The surface this binder covers is a stretch of strands and adjoining loops, mixing aromatic, aliphatic and charged side chains, on a CUB-like domain-containing protein from Caenorhabditis. The binder is a 68-residue miniprotein that lays two helices against it.

The target sequence is: MYELNTKMNRFLFLLLASCVLGTSGYRCTNGTQVINPPSDLSKPTFFPSSWNGEDPVPYIEHESPGCFLNVNVPSGYYANVTMFMRLDSSGNYVYYPNRKIFMLQNDDHHPFIFTNPYFKVSVSAANHTGPGTSEFAFKIIWTKFPDVKKNVIDIYKGKPPVAVVPNEDLTTFRGDPSSMMSLIGFSLEDPSMNHLLRQTALFGGDSFNSDYIGTLDQVVKSKQILTTYGNMISVYTFGLNSQINYPLFMGQNFQDARVYNTYEGINIPSTGNHNVYMNGVFGNHLTVTDYNGPEIIKEFITFPSTGTISVYENSISNTTCIATLTSSNYQQQLPLEVKGNMKFYSLIGNGFYEMVLTRDVSRAGRL

The starting binder is: GKNERILWHLGKELLYEVKILKDYIDELAFADNSDEEREDHLDEIEKHMERIELLINAMQETVKKIRS

Every structure and every effect on binding described here is computed, not measured. Each design swaps binder residues in the baseline, meaning the best design so far, and is compared with it.

What happens when p.Tyr24Met, p.Phe30Tyr and p.Asp32Gln come together? In helix 1, Tyr24 rests on target Ile101 and Phe30 on target Phe68, while loop residue Asp32 grazes target Thr32 and Lys120. The design ranks worse. None of the new side chains keeps a stable hold on the target, which probably explains the result, though no single swap can be blamed.

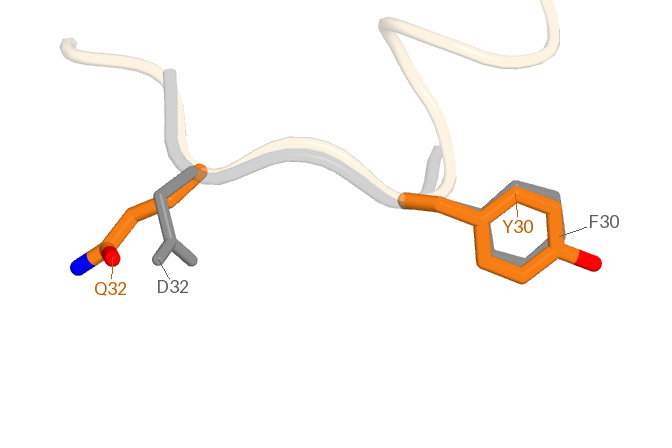
Swaps p.Asp32Gln and p.Phe30Tyr, with the old binder overlaid on the new pose, old side chains gray and new ones orange; target residues, blue elsewhere, are too distant to draw. Here and below, any dashes link polar atoms that lie close in one sampled model; a bond that most other predictions lack is treated as absent in the text.

How does p.Leu55Phe fare? Leu55, in helix 2, lies against target Val281 and Phe282. Predicted affinity falls. Phenylalanine keeps both partners and binder Asp32 meets target Thr32, but binder Ala58 leaves Val281. The ring may be too bulky to let the helix settle on this loop.

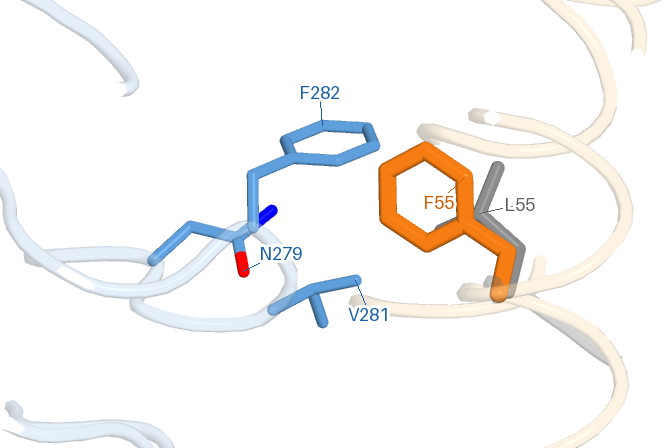
Swap p.Leu55Phe beside target Asn279, Val281 and Phe282.

What does p.His9Phe do? His9, in helix 1, touches the rings of target Tyr277 and Phe352. Predicted binding is essentially unchanged, and the baseline stays. Phe9 retains both and adds target Asn279, while binder Ile20 loses target Met103. One flat ring can apparently stand in for another here.

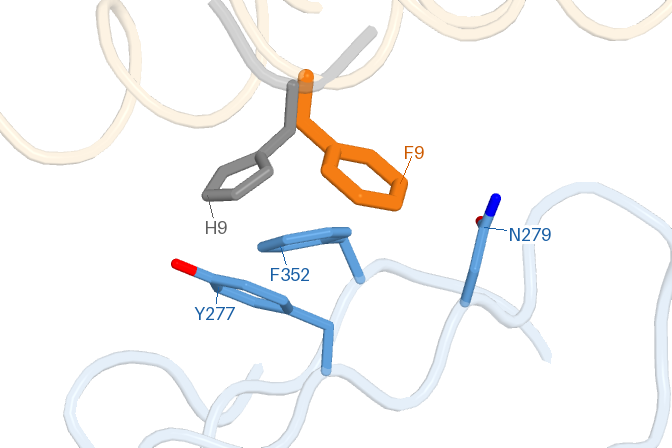
Swap p.His9Phe with target Tyr277, Asn279 and Phe352.

And p.Arg51Phe? Arg51, in helix 2, leans on target Phe282. This design ranks better and becomes the baseline. Phe51 meets the same residue, plausibly as a more natural partner for an aromatic ring. Hydrogen bonds also appear elsewhere and may contribute: a backbone one between binder Asp32 and target Lys120, and another between binder His41 and target Tyr95.

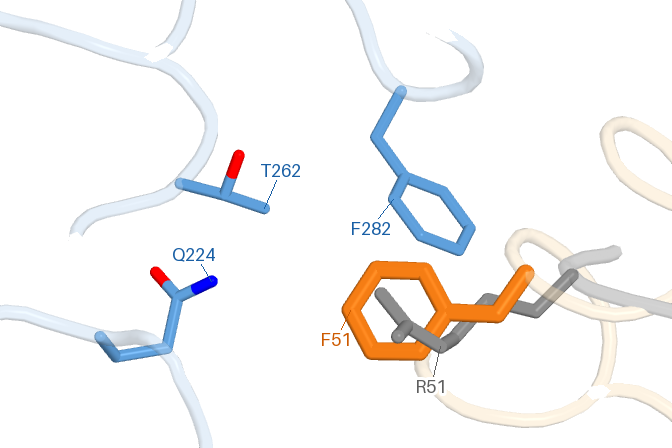
Swap p.Arg51Phe near target Gln224, Thr262 and Phe282.

What comes of p.Glu13Met, p.Asp40Asn and the reversion p.Phe51Arg? Glu13, in helix 1, hydrogen-bonds to target Asn279. In helix 2, Asp40 forms a salt bridge with target Arg99, and Phe51 touches target Phe282. Predicted affinity rises, and all three swaps enter the baseline. Met13 lies across Asn279 and Phe282, Asn40 touches Arg99 and hydrogen-bonds to its backbone, and Arg51 still reaches Phe282. Binder Leu10 also gains target Val281. Methionine may supply the nonpolar cover that Phe51 offered, but the swaps' contributions cannot be separated.

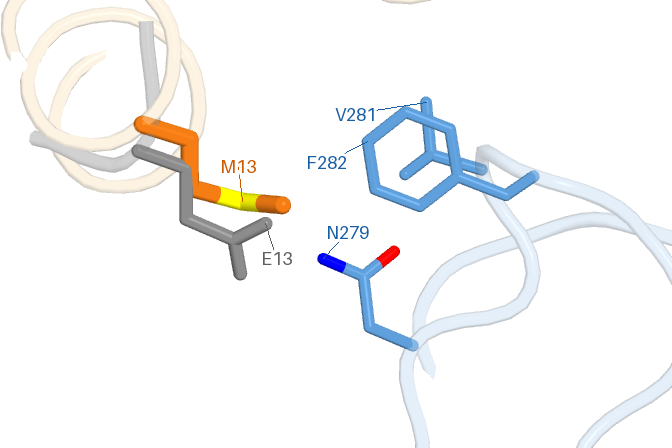
Swap p.Glu13Met with target Asn279, Val281 and Phe282.

What is the effect of p.Glu27Asp? Glu27, in helix 1, nestles against target Tyr93 and Tyr95, hydrogen-bonds to Tyr93 and pairs its charge with target Lys120. Predicted binding is sharply reduced. Asp27 preserves the links to Tyr93 but loses Tyr95 and the salt bridge. Since the charge is the same and the side chain one carbon shorter, reach seems to be what matters.

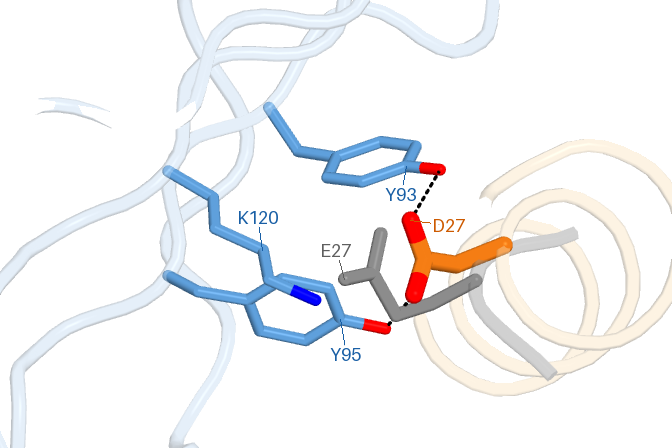
Swap p.Glu27Asp among target Tyr93, Tyr95 and Lys120.

How do p.Lys2Trp, p.Ile20Phe and p.Leu55Val perform together? Lys2, at the start of helix 1, touches target Ile301 and hydrogen-bonds to its backbone. Further along, Ile20 covers target Ile101 and Met103, while Leu55 covers target Val281 and Phe282. The design ranks far worse. Trp2 shifts to target Thr302, Phe303 and Pro304, Phe20 keeps only Met103, and Val55 only Phe282. The missing hydrogen bond and thinner hydrophobic coverage could both play a part.

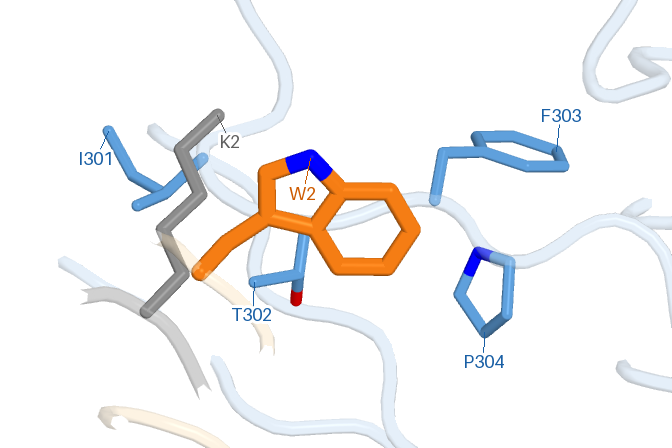
Swap p.Lys2Trp alongside target Ile301, Thr302, Phe303 and Pro304.

What about p.Asn40Phe? Asn40 sits against target Arg99, hydrogen-bonded to its backbone. The swap is predicted to be damaging. Phe40 still touches Arg99, but its ring cannot make that bond, and binder Asp32 trades its backbone bond with target Lys120 for one with target Thr32. Extra bulk seems a poor substitute for the polar link.

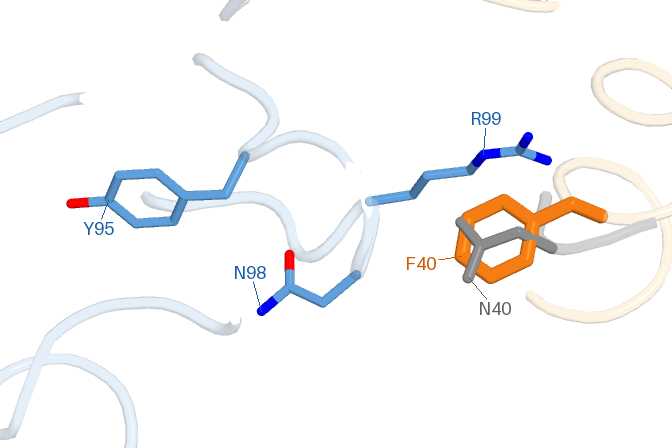
Swap p.Asn40Phe near target Tyr95, Asn98 and Arg99.

Where do p.Asp23Leu, p.Tyr24His and p.Glu37Asp lead? Asp23, in helix 1, contacts target Tyr93 and Ile101, and Tyr24 lies on Ile101 and hydrogen-bonds to its backbone. Glu37, in helix 2, hydrogen-bonds to target Tyr118 and forms a salt bridge with target Lys120. Predicted affinity falls. Leu23 touches target Asn92, Ile101 and Met103, His24 keeps Ile101 without the bond, and Asp37 pairs with target Arg99 and Lys120 but leaves Tyr118. Binder Glu27 also loses target Tyr95. The lost hydrogen bonds may outweigh the new contacts.

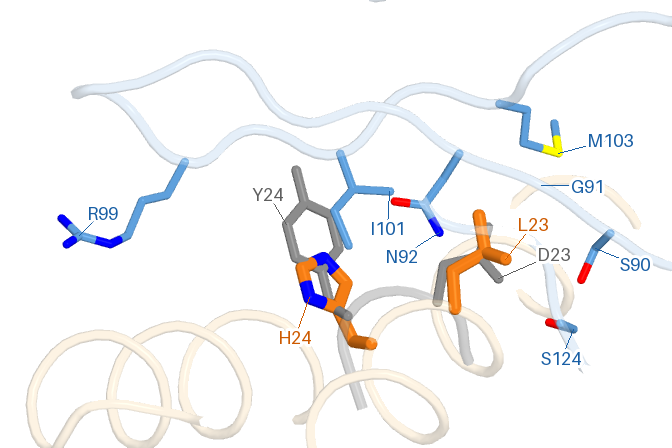
Swaps p.Asp23Leu and p.Tyr24His with target residues including Asn92, Ile101 and Met103.

How does p.His9Met compare with the baseline? His9 lies against target Tyr277 and Phe352. This design ranks far worse. Met9 holds on to Phe352 alone. Given that phenylalanine by itself is predicted to be tolerated, this aromatic patch probably prefers a flat ring to a flexible chain.

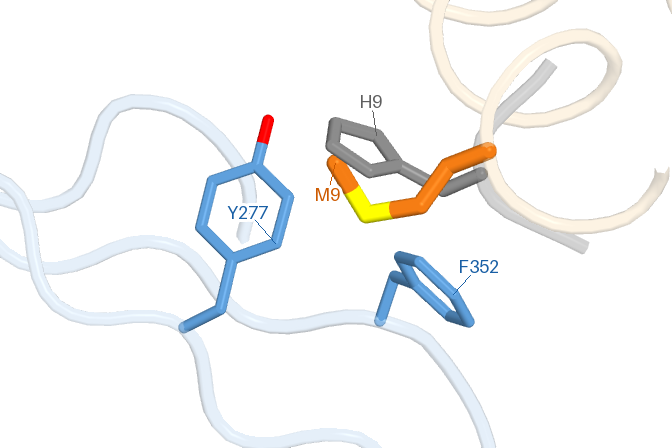
Swap p.His9Met beside target Tyr277 and Phe352.

What follows from p.Tyr24Val, p.Asp26Glu and p.Asn40Tyr? Tyr24 and Asn40 hydrogen-bond to the target backbone at Ile101 and Arg99 respectively, while Asp26, in helix 1, just brushes target Tyr93. Predicted affinity falls steeply. Val24 touches Ile101 without bonding to it, Glu26 hydrogen-bonds to target Ser124, and Tyr40 keeps the Arg99 bond and adds target Tyr95. Removing the ring and hydroxyl of Tyr24 is a plausible cause, although this design does not isolate it.

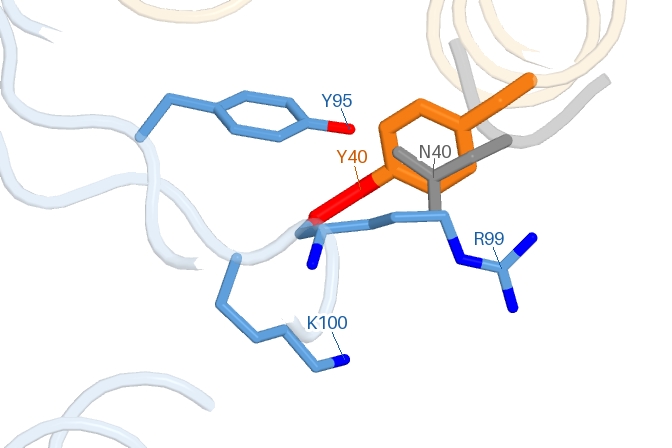
Swap p.Asn40Tyr with target Tyr95, Arg99 and Lys100.

What if p.His9Phe, p.Ile20Phe and p.Leu55Phe are combined? His9 meets target Tyr277 and Phe352, Ile20 meets target Ile101 and Met103, and Leu55 meets target Val281 and Phe282. The combination is predicted to be highly damaging. Phe20 and Phe55 keep those partners, but Phe9 now misses Tyr277, and binder Met13 leaves target Asn279 and Phe282. Together, the larger side chains may alter how the helices sit.

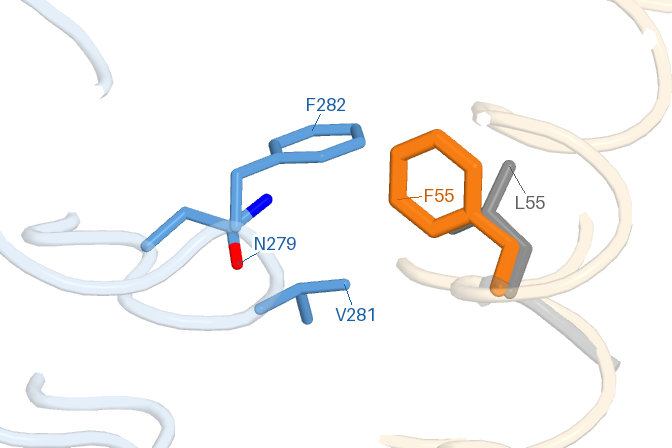
Swap p.Leu55Phe in this combination, with target Asn279, Val281 and Phe282.

How does a design with p.Asp23His, p.Tyr24His and p.Asn40His rank? Asp23 touches target Tyr93 and Ile101, while Tyr24 and Asn40 bond to the target backbone at Ile101 and Arg99. It ranks far worse. His23 keeps its neighbours and gains a backbone hydrogen bond with Tyr93, but His24 has no lasting contact and His40 touches Arg99 without bonding. Binder Glu27 also comes away from Tyr93, suggesting a wider disturbance of the polar network.

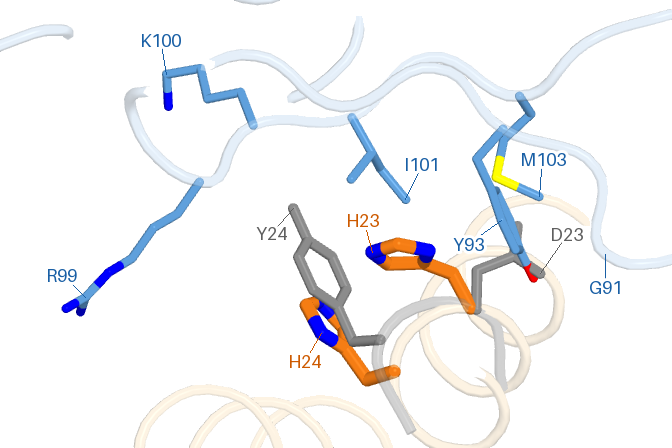
Swaps p.Asp23His and p.Tyr24His with target residues including Tyr93, Ile101 and Met103.

What results from p.Tyr16Phe, p.Asp23Tyr and p.Tyr24Val? Along helix 1, Tyr16 rests on target Met103, Asp23 touches target Tyr93 and Ile101, and Tyr24 bonds to the Ile101 backbone. Predicted binding is greatly reduced. Phe16 keeps Met103 and Tyr23 adds hydrogen bonds with target Tyr93 and Ser122, but Val24 hardly reaches Ile101. Binder Glu27 gains a bond to Ser122 while losing its Tyr93 hydrogen bonds and its salt bridge with target Lys120. The new links apparently do not make up for those lost.

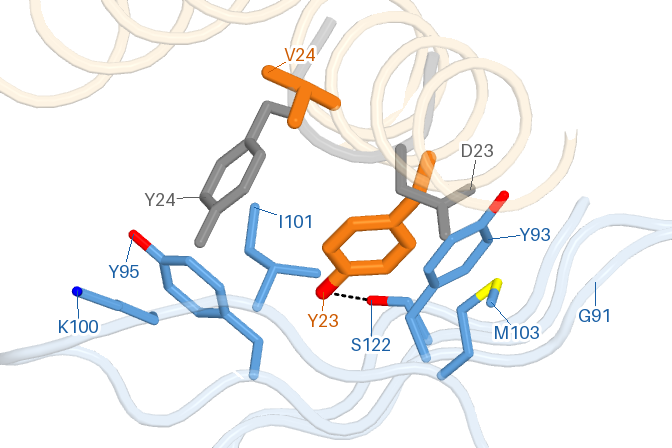
Swaps p.Asp23Tyr and p.Tyr24Val with target residues including Tyr93, Ile101 and Ser122.

The best design overall carries p.Glu13Met and p.Asp40Asn, with Arg51 restored. It ranks far better than the starting binder, and its interface is predicted with confidence.

Its sequence is: GKNERILWHLGKMLLYEVKILKDYIDELAFADNSDEERENHLDEIEKHMERIELLINAMQETVKKIRS

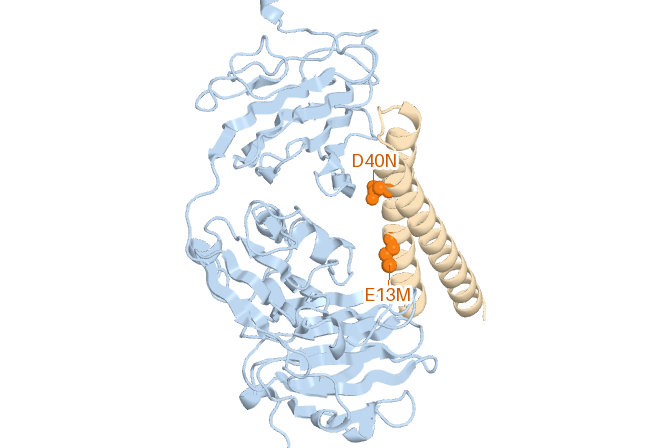
The final complex, with the target pale blue, the binder pale orange and the changed side chains, Met13 and Asn40, as orange spheres.

What, then, does this target want from a binder? At the hydrophobic end, the predictions favor a flat ring at binder position 9 against target Tyr277 and Phe352, and moderately sized nonpolar side chains (Leu10, Met13, Leu54 and Leu55) around target Val281 and Phe282. Phenylalanine at binder position 51 is predicted to be advantageous on its own, though the best design does without it.

At the polar end, they favor an acid with the reach of Glu27, spanning target Tyr93, Tyr95 and Lys120. They also favor Ile20 over target Ile101 and Met103, with Tyr24 and Asn40 hydrogen-bonding to the target backbone, although the evidence for positions 13, 20 and 24 comes only from combined swaps. They argue against shortening Glu27, removing the ring at position 9, placing phenylalanine at 40 or 55, and accepting new contacts at the cost of the hydrogen bonds made by Tyr24 and Glu27.